# Nanobody mutations against a Parvarchaeum MIP18 family-like protein

The target is a MIP18 family-like domain-containing protein from Parvarchaeum.

Target sequence: MEIKVKEEDVIKGLKQCYDPEIPANIYDLGLVYKIEINGTEVNIVMTLTSPFCPVTDYLVEDIRGKVMDFSGATKVNIDITFDPPWTKDNMTDEARAELGI

Starting nanobody, numbered sequentially: QVQLQESGGGLVQAGGSLTLSCAVSGLTFGIHRVGWFRQAPGKEREFVAAIILAYDLPYYTDSVKGRFTISRDNAKNTVFLQMNSLKPEDTAVYYCAASVSRKSPFRHRGEGIDYWGQGTQVTVSS

This is the structural model for those sequences.
Amino acid sequence: MEIKVKEEDVIKGLKQCYDPEIPANIYDLGLVYKIEINGTEVNIVMTLTSPFCPVTDYLVEDIRGKVMDFSGATKVNIDITFDPPWTKDNMTDEARAELGI
Amino acid sequence: QVQLQESGGGLVQAGGSLTLSCAVSGLTFGIHRVGWFRQAPGKEREFVAAIILAYDLPYYTDSVKGRFTISRDNAKNTVFLQMNSLKPEDTAVYYCAASVSRKSPFRHRGEGIDYWGQGTQVTVSS
């Protein structure tokens, strides 16, 4: 059976992952810069709210698991970058509503 | 050691406004969040609002969104809670709370809170 990974399902998985400091999901926080899909392999370029986050490995594993579960991807590669760095202006209206701002 | 001192509580009619203040003093290095919890008679203490100091980023519980605003005085260690459009259901003792944890958002009952104030009574009459 051929599995077709859809970006919308990758995004659903990303929306299940929460920032360790800010109580909003990482996709609506504006942390995800790029999603590339190659067959069943997903490549994600993203940032963190702080380069000094002590739980980066935990967050990366959570993202990998959720994206695989929701999209059917067999491999998820995550590239963390701080260029450009995140600011709170990156948040979507959905994240702002989640925070009540 | 950190001390939190609330002020600004009182009696107000429904639809009215109050501003609560929390003066934060002592060895405040490493405080990551400051916020407010409340406890109504016969109920468990619940989260109201917090500000993440590193990002100057507030967040609120659903029942107060659009009515309450948390802010801080940049020149002083004071956090404010502006409460507008008050309802009788907002009646509670309001507690200032502070945490040094970067990982843990404030929770319903205040798990992971490092410092608590003594509380200030807010009473909203109909």

All structures and binding effects described here come from computation, not experiment.

## Trial 1: I52K

Binding is examined for I to K at position 52, in CDR2, and the prediction is a large loss relative to the starting baseline. The original isoleucine rests against target I22, whereas the variant cannot be placed reliably. A charged side chain probably suits this hydrophobic contact poorly.

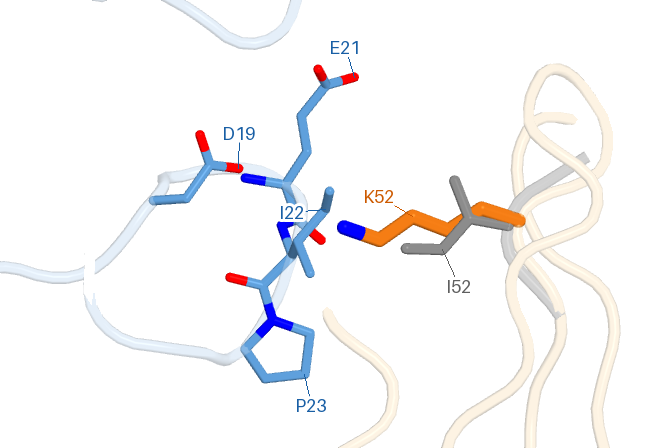
I52K overlaid on the baseline pose near target D19, E21, I22 and P23, with the old side chain gray, the new one orange and target residues blue. Each close-up shows one of several predicted models, with close polar atoms joined by dashes; the text follows the consensus of the predictions, so the two can differ.

## Trial 2: G30S, A54E and Y55H

G to S at position 30 (CDR1), with A to E at 54 and Y to H at 55 (CDR2): a probable improvement, and the new baseline.

Y55 hydrogen-bonds to target E21 and T49 and lies against E21, I22 and W86. The smaller H55 keeps the W86 contact and bonds to the T49 backbone. Binder L57 gains contact with target K88, and binder R102 with target P54. S30 makes no lasting contact, while E54 brings a potentially repulsive charge near target E21. No single mutation can be credited.

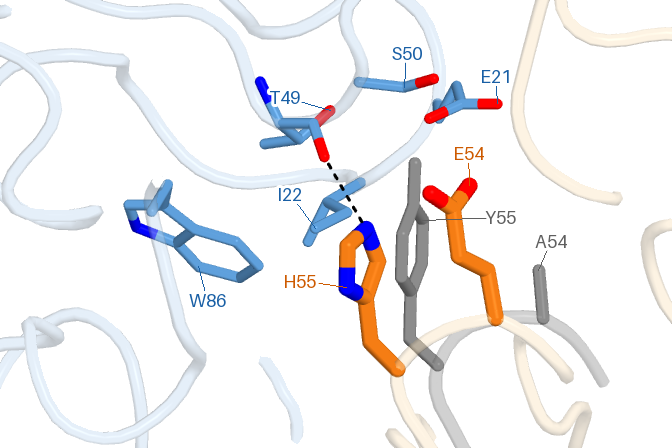
Y55H and A54E with target E21, I22, T49, S50 and W86.

## Trial 3: K103V

For K to V at position 103, in CDR3, we would expect much weaker binding than the baseline's. K103 only grazes target P20 and V55, yet the variant has no dependable bound structure. Such light contacts do not explain the size of the loss.

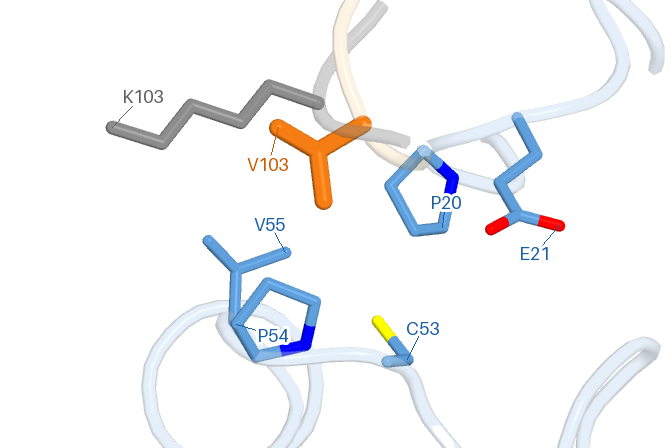
K103V with target P20, E21, P54 and V55.

## Trial 4: H55S, R102H and P105Y

Combining H to S at position 55 with R to H at 102 and P to Y at 105, both in CDR3, is predicted to be highly unfavorable for binding.

In the baseline, H55 engages target T49 and W86, and P105 meets target P23. R102 forms a salt bridge with target E21, hydrogen-bonds to S50 and lies against F52 and P54. The variant yields no credible placement, so the effects of these substitutions cannot be separated.

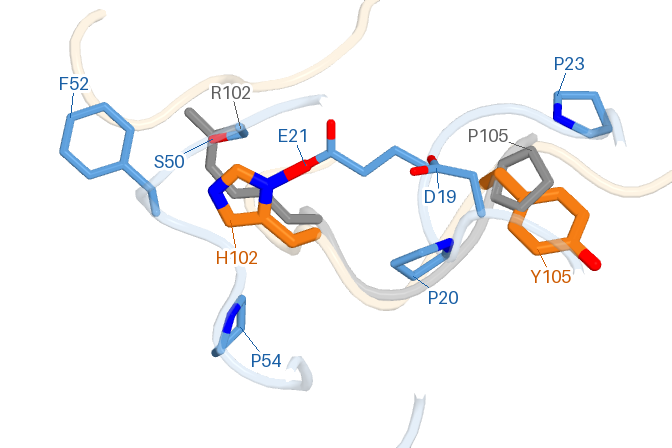
R102H and P105Y with target E21, P23, S50, F52 and P54.

## Trial 5: I113V

When I to V at position 113 is introduced in CDR3, the modelled complex is tighter, and this variant becomes the baseline. Neither side chain contacts the target consistently. Hydrogen bonds are actually lost, from binder R33 to the target E21 backbone and from binder R102 to target S50. The contacts leave the gain unexplained, although an indirect effect on loop shape is possible.

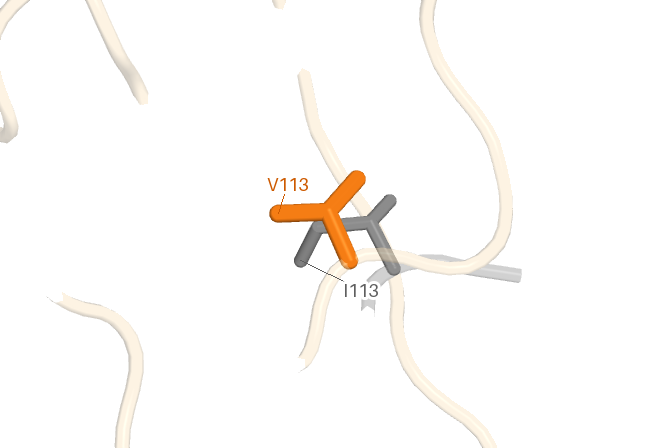
I113V, with no target residue close enough to draw.

## Trial 6: L57I and P58V

The predicted verdict on L to I at position 57 with P to V at 58, both in CDR2, is greatly reduced binding.

L57 sits against target I22, K88 and L99, while I57 exchanges L99 for W86. P58 rests on target I101, but V58 only brushes L99 and I101. Binder E54 gains a hydrogen bond to target S50, and binder H55 stops packing against target T49. A poorer fit along the hydrophobic L99 and I101 surface may be responsible.

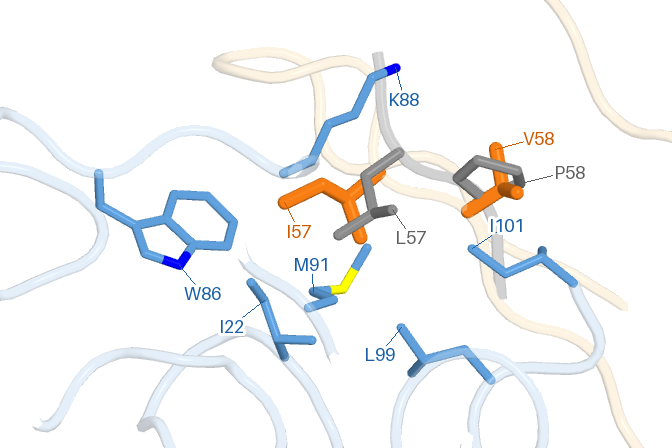
L57I and P58V with target I22, W86, K88, L99 and I101.

## Trial 7: H55L

Binding is examined for H to L at position 55, and the computed result is a loss relative to the baseline. H55 hydrogen-bonds to the target T49 backbone and, through its own backbone, to target K88. Leucine contacts target I22 and W86 but makes neither bond.

Binder D56 gains a salt bridge with target K88, and binder E54 no longer crowds target E21, without offsetting the loss. The site appears to favor hydrogen bonding alongside packing.

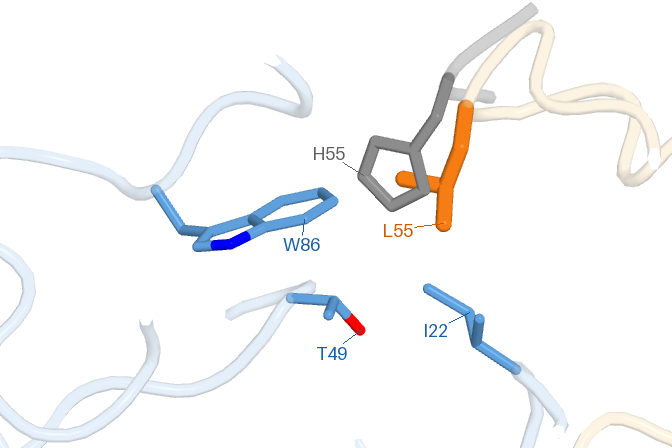
H55L with target I22, T49 and W86.

## Trial 8: R33Y and Y59L

R to Y at position 33 (CDR1) with Y to L at 59 (CDR2): a probable large impairment. R33 touches target E21 lightly, and Y33 has no stable contact. Y59 lies against target P23 and L99, whereas L59 only skims these residues, E21 and I22.

Binder H55 also loses its T49 packing and K88 bond on the target, while new contacts include a salt bridge from binder D56 to target K88. Leucine may cover less surface than the aromatic ring, but its effect is not isolated.

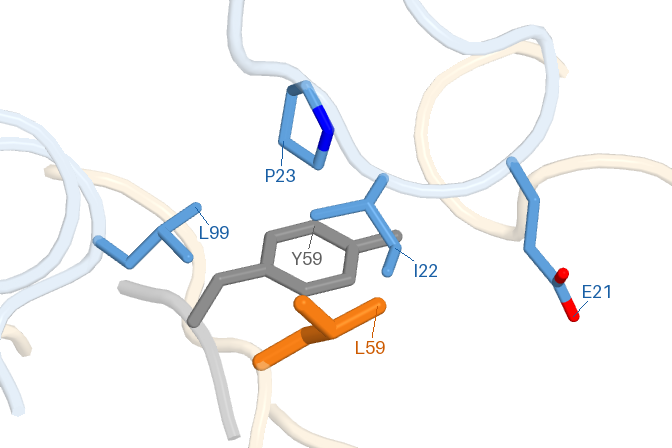
Y59L with target E21, I22, P23 and L99.

## Trial 9: P58L

For P to L at position 58, binding is expected to be far weaker than the baseline's. Proline's packing against target I101 gives way to glancing contacts with L99 and I101. As in trial 6, binder E54 bonds to target S50 and binder H55 loses packing on target T49. Proline restricts the backbone, so replacing it may disturb CDR2.

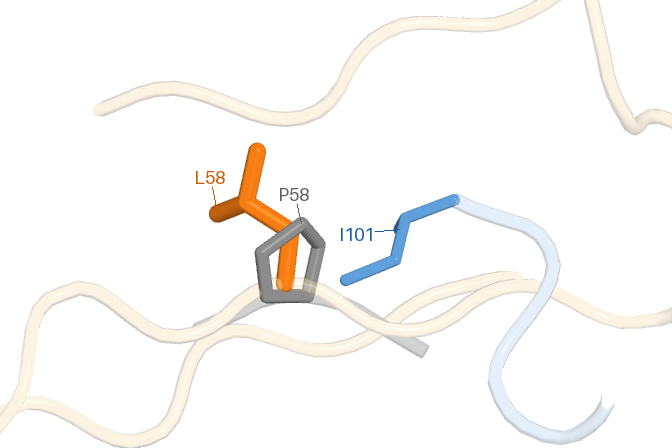
P58L with target I101.

## Trial 10: P58I

P to I at position 58 is also predicted to be strongly unfavorable for binding. Isoleucine preserves the packing against target I101, so the contacts do not account for the loss. Together with the leucine result, this suggests that proline's shape or backbone restraint matters beyond hydrophobicity.

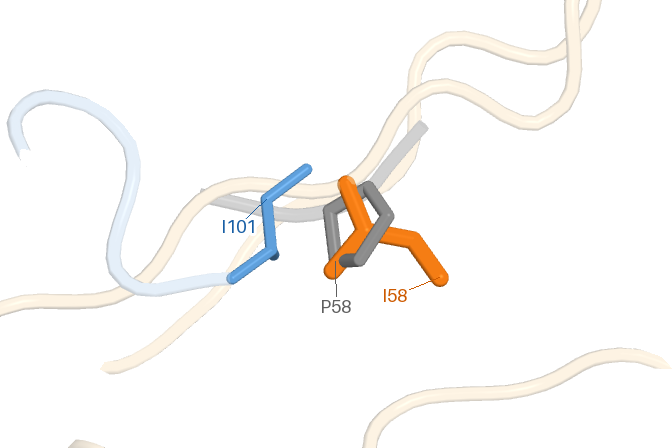
P58I with target I101.

## Trial 11: I52L, H55Y and Y59E

When I to L at position 52, H to Y at 55 and Y to E at 59 are introduced, the predicted complex is much weaker.

The baseline residues contact the target through I52 on I22, H55 on T49, W86 and K88, and Y59 on P23 and L99. The variant's position on the target is unresolved. Tyrosine at 55 is accommodated in the starting design, and glutamate facing a nonpolar patch is a plausible liability, though no individual cause is established.

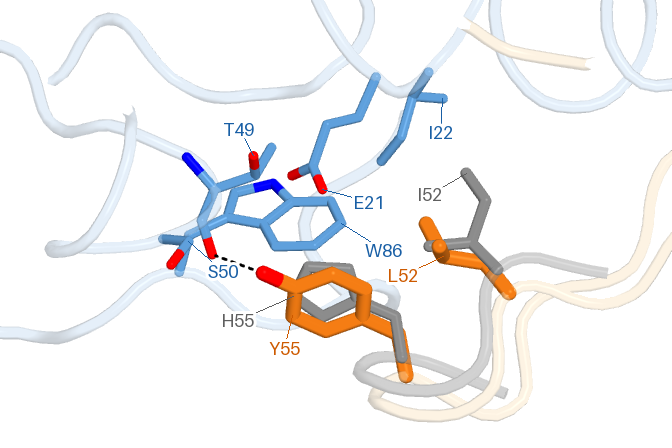
H55Y and I52L with target E21, I22, T49 and W86.

## Trial 12: R102S

The computed verdict on R to S at position 102 is reduced binding. Arginine lies along target E21 and P54 and pairs with the charge of E21. Serine makes only marginal contact with P20 and E21.

Binder H32 and I52 pick up contacts with target E21, including a hydrogen bond from H32, while binder H55 loses its bond to target K88. These replacements apparently cannot match the long, positive side chain.

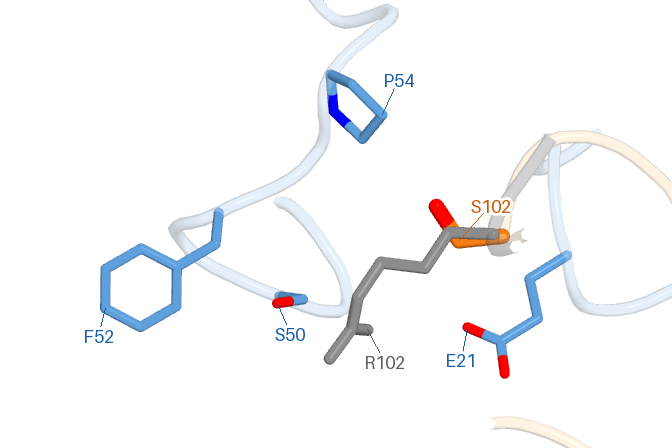
R102S with target E21, S50, F52 and P54.

## Trial 13: E54G and R102I

Binding is examined for E to G at position 54 with R to I at 102, and a loss relative to the baseline is predicted. G54 removes the like charge near target E21. I102 retains contact with target P54 but gives up both the packing and the salt bridge with E21.

Binder H32 and R33 gain hydrogen bonds to target E21, but backbone bonds from binder H55 to target K88 and binder S104 to target P20 disappear. The result is consistent with a preference for arginine at 102, although G54 may contribute.

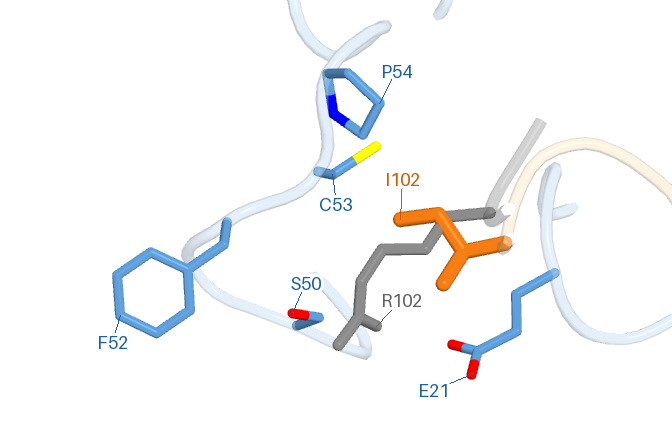
R102I with target E21, S50, F52 and P54.

## Trial 14: E54S and P105K

E to S at position 54 with P to K at 105: a probable impairment. S54 replaces the like-charge approach to target E21 with a hydrogen bond. K105 keeps proline's contact with target P23, adds E21 and bonds to the D19 backbone.

Elsewhere, binder H55 loses its hydrogen bond to target T49, binder P58 leaves target I101, and binder R102 leaves target P54. The added contacts around E21 seem to come at the expense of the wider fit.

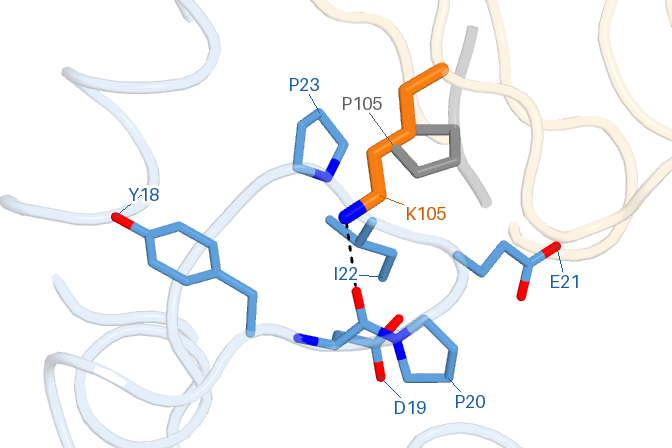
P105K with target D19, E21 and P23.

## Trial 15: L57I

For L to I at position 57 alone, we would expect much weaker binding than the baseline's. Leucine contacts target I22, K88 and L99, while isoleucine contacts W86 and K88. Branching closer to the backbone probably redirects the side chain away from L99, a contact also lost in trial 6. This mutation is enough for a large predicted loss even with P58 intact.

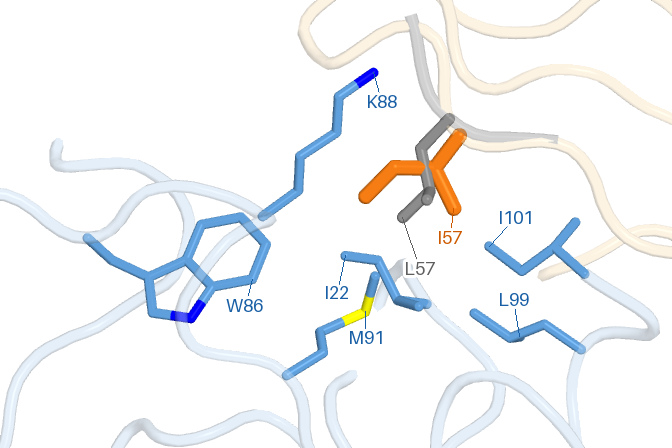
L57I with target I22, W86, K88 and L99.

## Trial 16: R33K and H108G

R to K at position 33 with H to G at 108, in CDR3, is predicted to be favorable for binding, and both are carried forward. K33 keeps a positive charge and, like arginine, just reaches target E21. Neither residue at 108 holds a target contact.

Binder K103 gains packing against target P54, while binder H55 loses packing against target T49. These shifts do not clearly explain the gain or attribute it to either mutation.

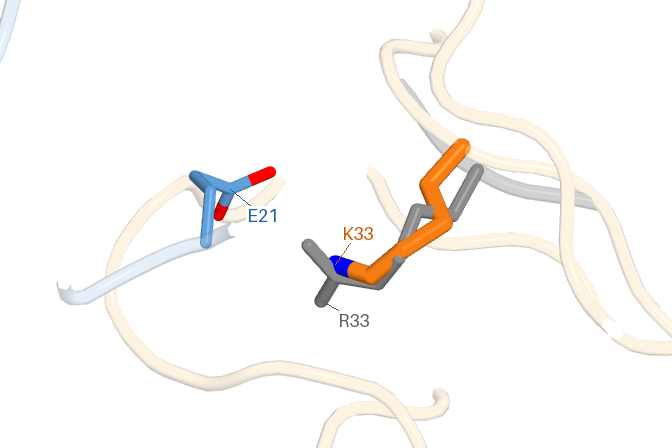
R33K with target E21.

## Final design

The best design is the trial 16 variant, carrying G30S, R33K, A54E, Y55H, H108G and I113V. Its predicted binding is far better than the starting design's, with moderate confidence in the modelled interface.

Final sequence: QVQLQESGGGLVQAGGSLTLSCAVSGLTFSIHKVGWFRQAPGKEREFVAAIILEHDLPYYTDSVKGRFTISRDNAKNTVFLQMNSLKPEDTAVYYCAASVSRKSPFRGRGEGVDYWGQGTQVTVSS

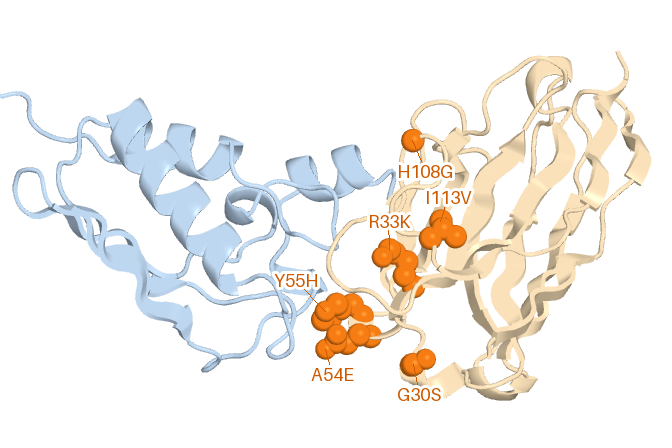
The final complex, with the target pale blue, the binder pale orange and side chains that differ from the start as orange spheres.

## What the predictions favor

The predictions favor closely fitted hydrophobic side chains in binder CDR2: I52 on target I22, L57 on I22, K88 and L99, P58 on I101, and aromatic Y59 on P23 and L99. At binder position 55, they favor a ring that can pack against target W86 and hydrogen-bond to T49. The binder backbone at 55 and 56 bonds to target K88. Framework residues Y60 and K65 bond to the target backbone from A97 to L99, though neither is varied here.

In CDR3, the long, positive side chains of binder R102 and K103 are preferred. Both meet target P54, and R102 also lies against E21, although its salt bridge is absent from the final model. Binder S104 pairs with the target P20 backbone, and P105 rests on target E21 and P23.

The predictions argue against charge at binder position 52, isoleucine at 57, leucine at 55, replacing P58, and shortening the side chains at 102 or 103. Extra contacts with target E21 do not ensure improvement. Every gain includes a mutation at a position with no steady target contact, so such positions merit exploring while the core packing is preserved.